User: How can a binder grip a helical surface where exposed leucine, isoleucine and tryptophan side chains lie among many acidic ones? It has to cover the greasy patch without stranding charges away from water. The target is a four helix bundle protein from the Bacteroidota/Chlorobiota group.

Target sequence: MDKYEMQKRLMNLVIAVIRLTKGFPISQESKVIAYQIIKSATSTAANYRAACRAKSARDFIAKMGIVEEEADETELWLELVKAINLAREEEVGPLLKEVSEIIAITVASIKTSRKTLR

Starting minibinder: SFLEVLIKFGELFIKKHKKLKDDPDAQKKYSRIVAKQFKKLLKGYSPDFDDIADDLQAILDDPDSDDTADELFEKVMKIILKAIPKTIKMMQ

Here is the predicted structure of the unmutated complex.
Amino acid sequence: MDKYEMQKRLMNLVIAVIRLTKGFPISQESKVIAYQIIKSATSTAANYRAACRAKSARDFIAKMGIVEEEADETELWLELVKAINLAREEEVGPLLKEVSEIIAITVASIKTSRKTLR
Amino acid sequence: SFLEVLIKFGELFIKKHKKLKDDPDAQKKYSRIVAKQFKKLLKGYSPDFDDIADDLQAILDDPDSDDTADELFEKVMKIILKAIPKTIKMMQ
Repeated sequence: MDKYEMQKRLMNLVIAVIRLTKGFPISQESKVIAYQIIKSATSTAANYRAACRAKSARDFIAKMGIVEEEADETELWLELVKAINLAREEEVGPLLKEVSEIIAITVASIKTSRKTLR
Repeated sequence: SFLEVLIKFGELFIKKHKKLKDDPDAQKKYSRIVAKQFKKLLKGYSPDFDDIADDLQAILDDPDSDDTADELFEKVMKIILKAIPKTIKMMQ
């Protein structure tokens, strides 16, 4: 997967997360979760773009570590959305699958870059 | 309700900790993610939880702790459980 395809996937994830949160019921917990999931998804996308501009393998690994952390956080928020029924399974399930794939790609990219450091 | 959020958050943490049983380093990493995320949940919900959020920050500020994976899990879980009686009182 090239970096431009990944950038597009992450932007589509952000848009889908925003759309998902518009369907949440009105409550303080829903408001907190909506804010946090949008923030973590947006940070994942933004930090991936920063990693694409990395100046070294060590810089790339550090920035991709942030991408992994933010993606892990996004996945946990989506799991919570599902567990407390803030959205329908048909809406949350595809996003959980997409975030899981993004995490796997991120982990693999870090592993590959670490090998270039010997 | 926020009580349901706390219960489900704790259940997800238990489930993932068990799933990672063969990887203590992953368990520790996950417990720190949970602590960070739970702090964000509490601080976004109400300042009444600021004392509990401080307990979570103390865990995050000690990255060189010699805790085992299970000890770290129990520390974070104990803090999650502390939020339950406070939430019940707030609902009254």

Reply: Every structure and binding outcome discussed here is computed, not measured. The binder's first helix lays Val5, Phe9 and Leu12 around the target's Leu80. Its second helix runs along the target's Glu68, Glu69, Asp72 and Glu73, then past Trp77. Each mutant is compared with the parent sequence, meaning the best design so far.

User: What does K36R do in the second helix?

Reply: Predicted affinity is about unchanged, so Lys36 stays. Arginine keeps the salt bridge to the target's Glu69 and also reaches Glu73, with no evident benefit.

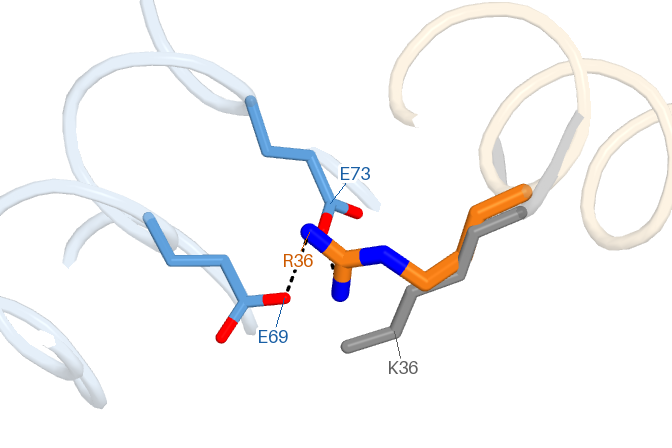
K36R beside target Glu69 and Glu73, with the old side chain gray, the new one orange and target residues blue. In every panel, a dashed line is a polar contact in that particular model; a bond that most other predictions lack is treated as absent in the text.

User: And K40A, a turn further along?

Reply: The modelled interaction gets stronger, and K40A enters the parent sequence. Lysine lay against the target's Gln36 and paired with Glu73, whereas alanine hardly reaches the target. The binder's Lys36 takes over Glu73, and its Phe9 meets the target's Trp77. Giving up a salt bridge may let neighbouring side chains settle better.

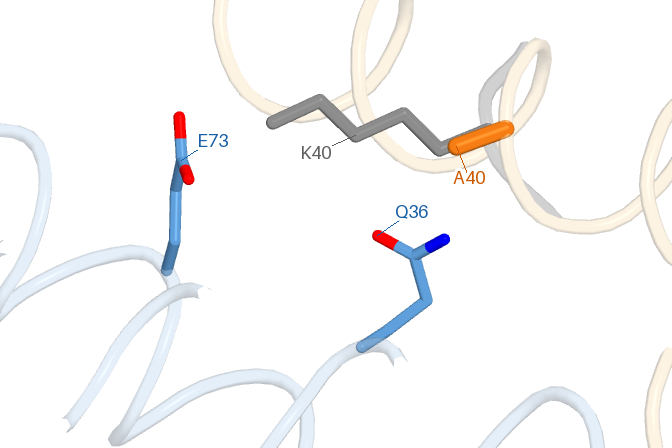
K40A with target Gln36 and Glu73.

User: What about Y30Q/A40K?

Reply: It is inferior by the score and is dropped. Binder position 30, in the second helix, only grazes the target's Leu76 either way. Lys40 reclaims the target's Glu73, and the contacts gained with alanine disappear, so the reversal plausibly explains the loss.

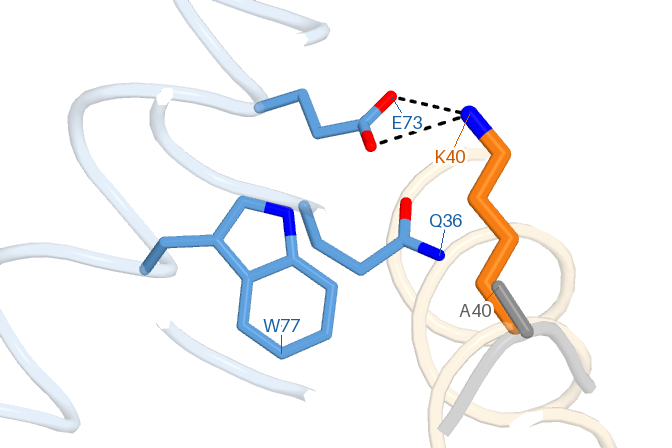
A40K with target Gln36, Glu73 and Trp77.

User: How does V5I/A40G fare?

Reply: Predicted affinity decreases sharply, and neither mutation is kept. Ile5 retains the target's Glu29 and adds Ile84, while Gly40 stays marginal, so the contacts offer little explanation. Glycine may destabilize the second helix, but its effect is not isolated.

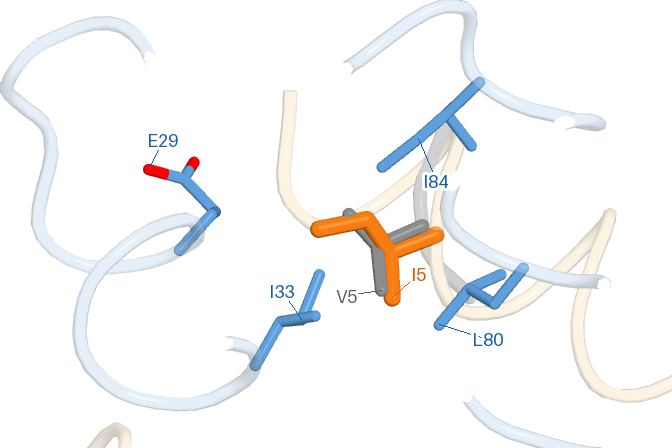
V5I with target Glu29, Ile33, Leu80 and Ile84.

User: What happens with V34M, in the second helix?

Reply: The modelled interaction gets weaker, so the parent sequence stands. Valine has no lasting contact with the target, while methionine reaches its Leu76. That added contact does not account for the decline.

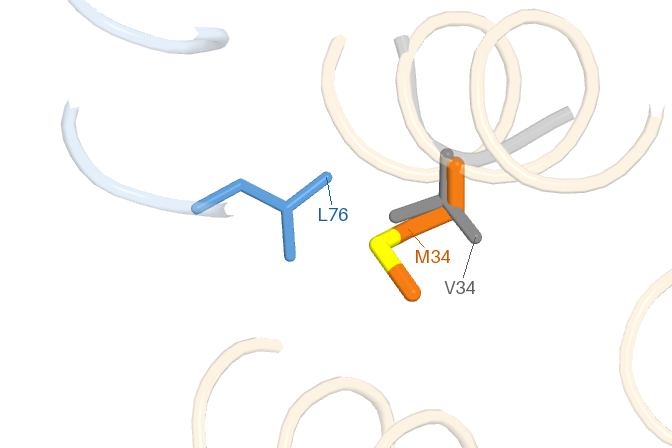
V34M with target Leu76.

User: And Q37Y?

Reply: This mutant is far inferior by the score and is set aside. Gln37, in the second helix, hydrogen bonds to the target's Glu73 and Trp77 and rests against Leu76. Tyrosine here only leans on Glu73, and the binder's Ile33 loses the target's Glu69 and Asp72. The ring seems to fit poorly in these surroundings.

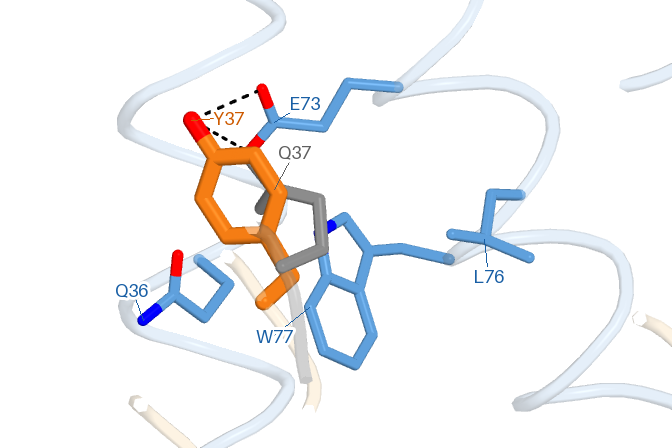
Q37Y with target Gln36, Glu73, Leu76 and Trp77.

User: What about K8V/I33F, with a mutation in each helix?

Reply: The modelled interaction holds roughly level, and neither is adopted. Val8 touches the target's Leu80 and Ile84, where lysine touched Ala83 and Ile84. Phe33 covers the target's Asp72, Glu73 and Leu76, where isoleucine met Glu69 and Asp72. The packing shifts without a net gain.

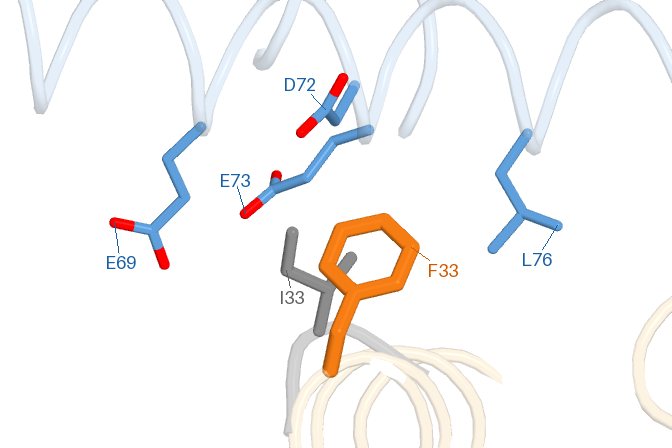
I33F with target Glu69, Asp72, Glu73 and Leu76.

User: And I33R/Q37Y?

Reply: Predicted affinity increases greatly, and both mutations join the parent sequence. Arg33 replaces a hydrocarbon beside acidic groups, forming salt bridges to the target's Glu68 and Asp72. Tyr37 now hydrogen bonds to the target's Asp72 and the backbone of Glu69 and Glu73, while lying against Leu76 and Trp77. Since Q37Y alone does badly on the same parent sequence, arginine apparently helps the ring find its seat. What I33R would do alone is unknown.

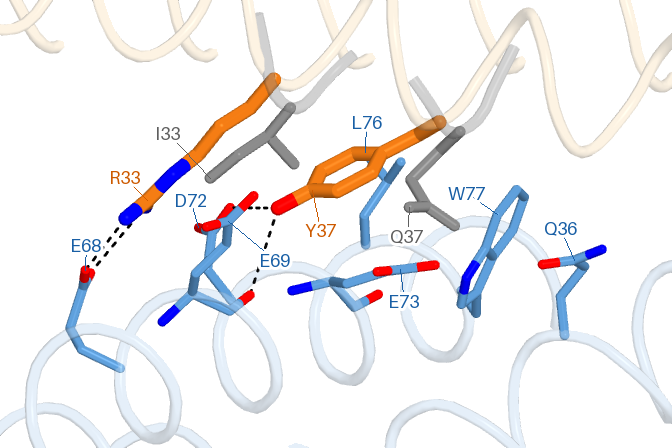
I33R/Q37Y with target Glu68, Glu69, Asp72, Glu73, Leu76 and Trp77.

User: What does Y37L/Y45M do?

Reply: The modelled interaction gets weaker, so both tyrosines stay. Leu37 preserves the packing but cannot make the hydroxyl's hydrogen bonds. Further along the second helix, Met45 loses the target's Val32 and a backbone hydrogen bond to Gln28. Either change could be responsible.

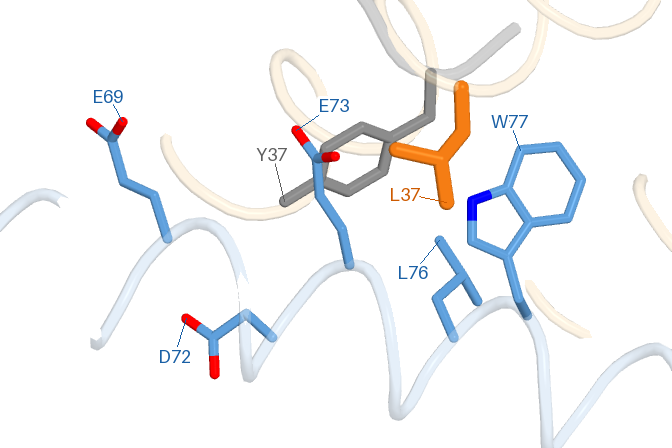
Y37L with target Glu69, Asp72, Glu73, Leu76 and Trp77.

User: How about V5W/A40N?

Reply: It is far inferior by the score and is discarded. Trp5 adds the target's Ser30 and Ile84 to valine's contacts with Glu29 and Ile33, while Asn40, like alanine, just brushes the target's Gln36. Crowding by tryptophan or asparagine's low helix propensity might be the cause.

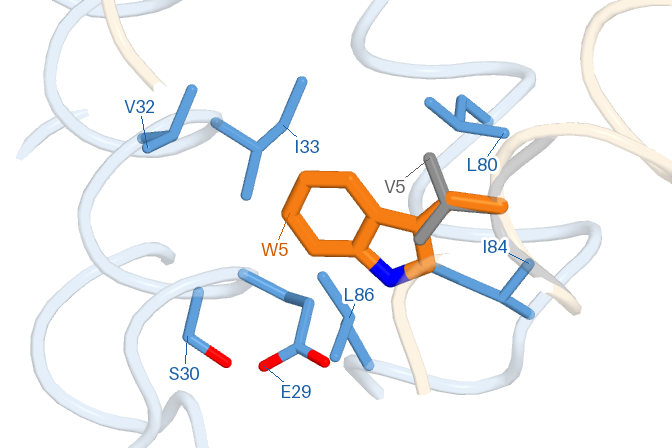
V5W with target Glu29, Ser30, Ile33 and Ile84.

User: And L12F/K36G?

Reply: Predicted affinity decreases, leaving the parent sequence as it is. Leu12 spans the target's Leu76, Glu79 and Leu80, but phenylalanine retains only Glu79. Gly36 gives up the salt bridge to the target's Glu69. Both losses may matter.

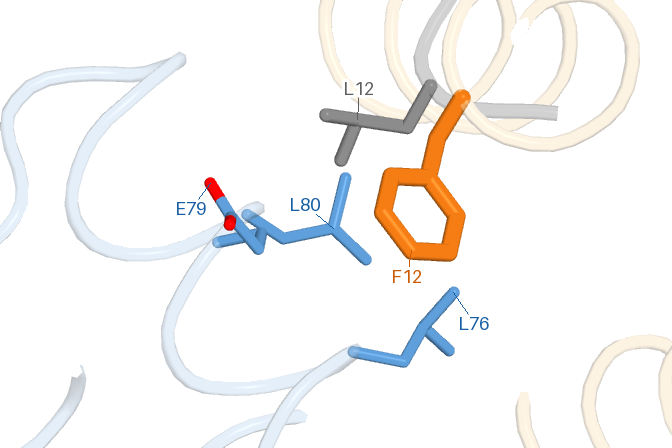
L12F with target Leu76, Glu79 and Leu80.

User: What comes of F2Y/F9H, in the first helix?

Reply: The modelled interaction gets much weaker, and the pair is rejected. Binder position 2 only skims the target's Glu29 with either ring. His9 keeps the target's Leu76 but loses Trp77, which the binder's Tyr37 also leaves. A polar ring probably suits this greasy patch less well, though F9H is not tested alone.

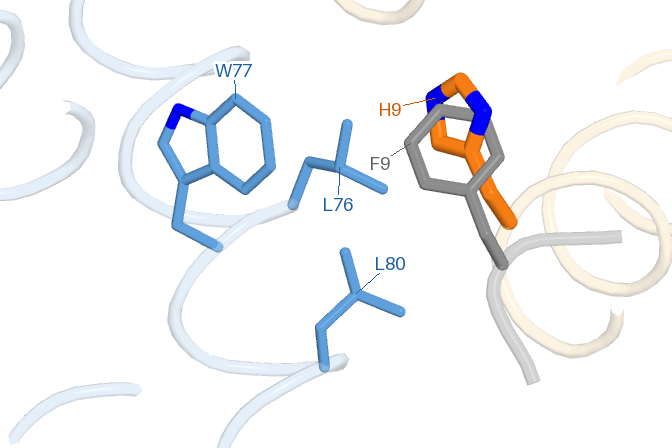
F9H with target Leu76, Trp77 and Leu80.

User: What about Y30Q/V34M?

Reply: This mutant is superior by the score and becomes the parent sequence. Met34 settles on the target's Leu76, which Tyr30 grazed and Gln30 does not. The binder's Lys16 and Lys29 gain salt bridges to the target's Glu79 and Glu68, respectively. Removing the ring may make room for methionine, but binder positions 33 and 37 have also changed since V34M alone, so that is uncertain.

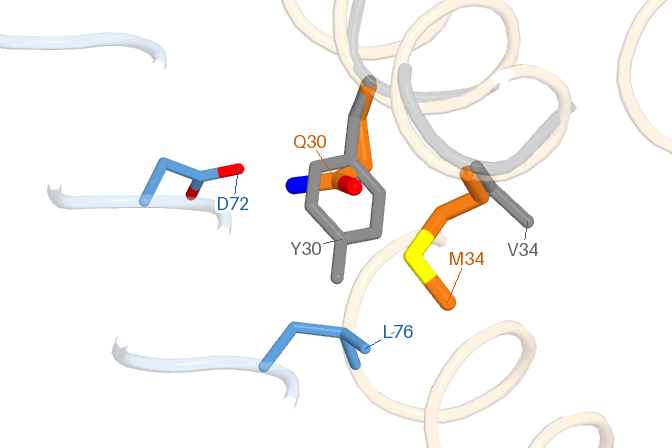
Y30Q/V34M with target Asp72 and Leu76.

User: And L41Y, in the second helix?

Reply: Predicted affinity decreases, so Leu41 remains. Leucine sits on the target's Trp77, and tyrosine additionally reaches Glu29, Val32 and Ile33. The wider contact leaves the result unexplained, although burying a hydroxyl could carry a cost.

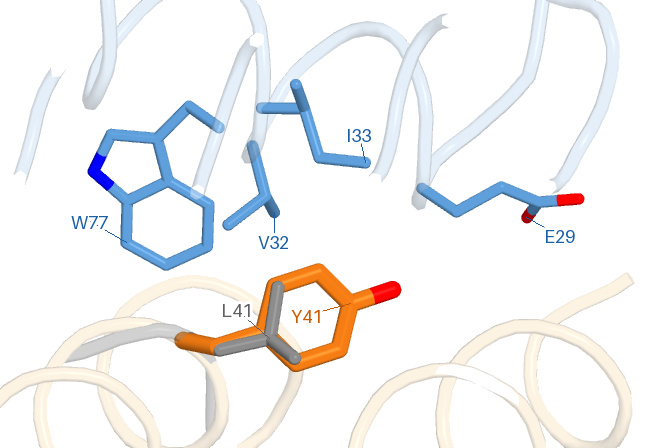
L41Y with target Glu29, Val32, Ile33 and Trp77.

User: How does Y37R compare?

Reply: It is about equal by the score, and Tyr37 is retained. Arginine still lies along the target's Leu76 and Trp77 and hydrogen bonds to the Glu69 backbone, while forming salt bridges with Asp72 and Glu73. Its long stem and polar tip seem to substitute for the ring and hydroxyl.

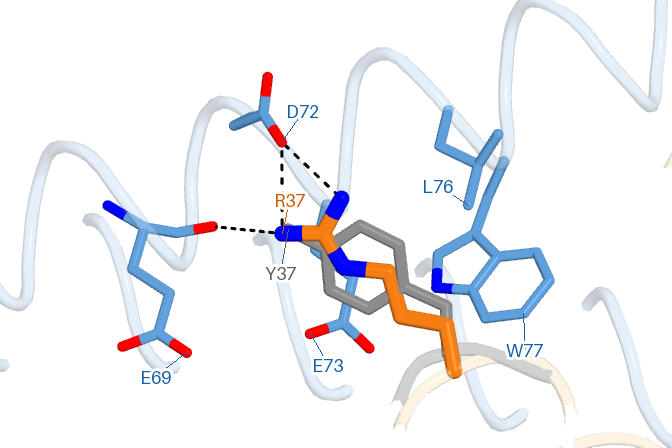
Y37R with target Glu69, Asp72, Glu73, Leu76 and Trp77.

User: And E4V/Y37W?

Reply: Predicted affinity stays much the same, and neither is carried forward. Binder position 4, in the first helix, touches the target's Ile84 either way. Trp37 covers the target's Asp72, Leu76 and Trp77 and hydrogen bonds to Glu73, again combining packing with a donor group.

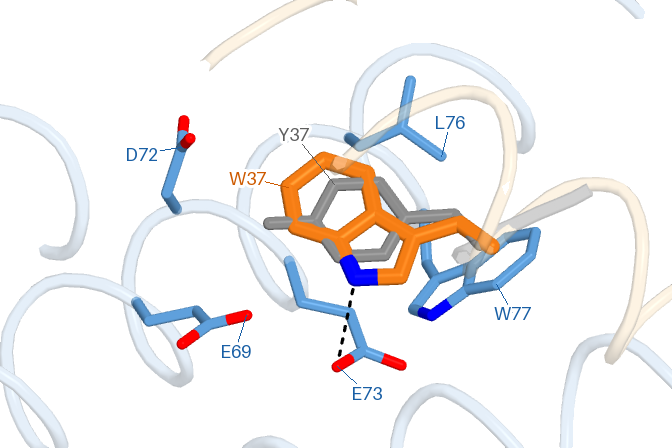
Y37W with target Glu69, Asp72, Glu73, Leu76 and Trp77.

User: What does R33L do?

Reply: The modelled interaction gets weaker, so Arg33 stays. Leucine still touches the target's Glu69 but cannot pair with Glu68 or Asp72, and the binder's Lys29 also loses Glu68. This single mutation suggests that positive charge is useful here.

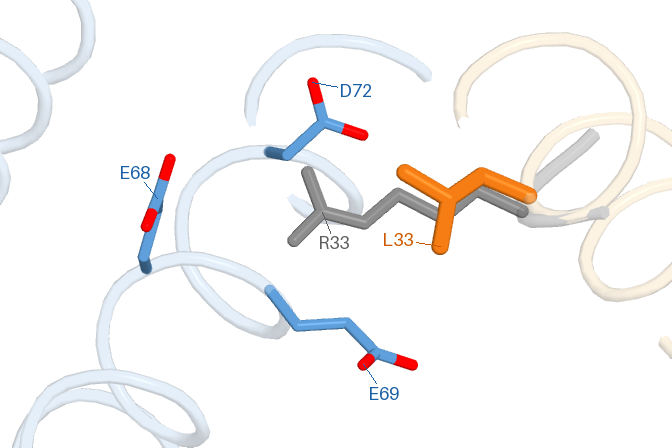
R33L with target Glu68, Glu69 and Asp72.

User: Which design is best overall, and what does this target want from a binder?

Reply: The best is Y30Q/I33R/V34M/Q37Y/K40A, far superior to the start by the score and with a confidently predicted interface.

Its sequence: SFLEVLIKFGELFIKKHKKLKDDPDAQKKQSRRMAKYFKALLKGYSPDFDDIADDLQAILDDPDSDDTADELFEKVMKIILKAIPKTIKMMQ

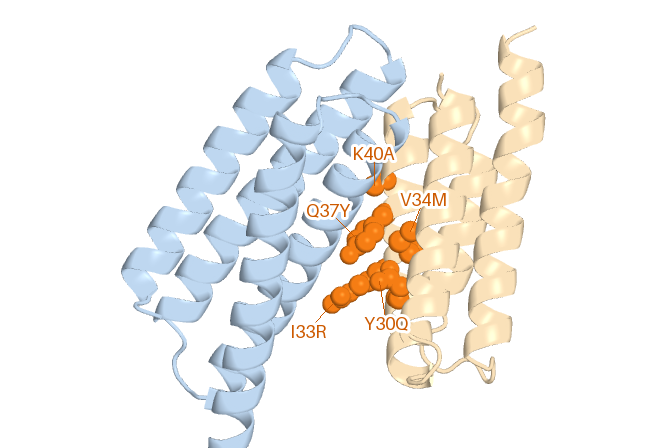
The whole final complex, with the target pale blue, the binder pale orange and side chains that differ from the start as orange spheres.

The predictions favor a hydrophobic centre bordered by positive charges. The binder's Phe9, Leu12, Met34 and Leu41 cover the target's Leu76, Trp77 and Leu80, with Met34 favored only in the design that also has Gln30, Arg33 and Tyr37. Around them, the binder's Arg33, Lys16, Lys29 and Lys36 pair with target acids, while its Tyr45 rests by the target's Gln28 and Val32.

Binder position 37 joins the greasy and acidic regions and appears to need both packing and hydrogen bonding. With Arg33 present, tyrosine, arginine and tryptophan all seem to serve. At binder position 40, alanine is preferred to lysine.

The predictions disfavor leucine at binder position 33, tyrosine at 41, and Tyr37 alongside the binder's Ile33. Paired mutations argue less firmly against enlarging Val5 or Leu12, making Phe9 polar, or putting glycine or asparagine at the tested sites in the second helix. Extra contact alone does not reliably increase predicted affinity, and a mutation is best judged together with its neighbours on the helix.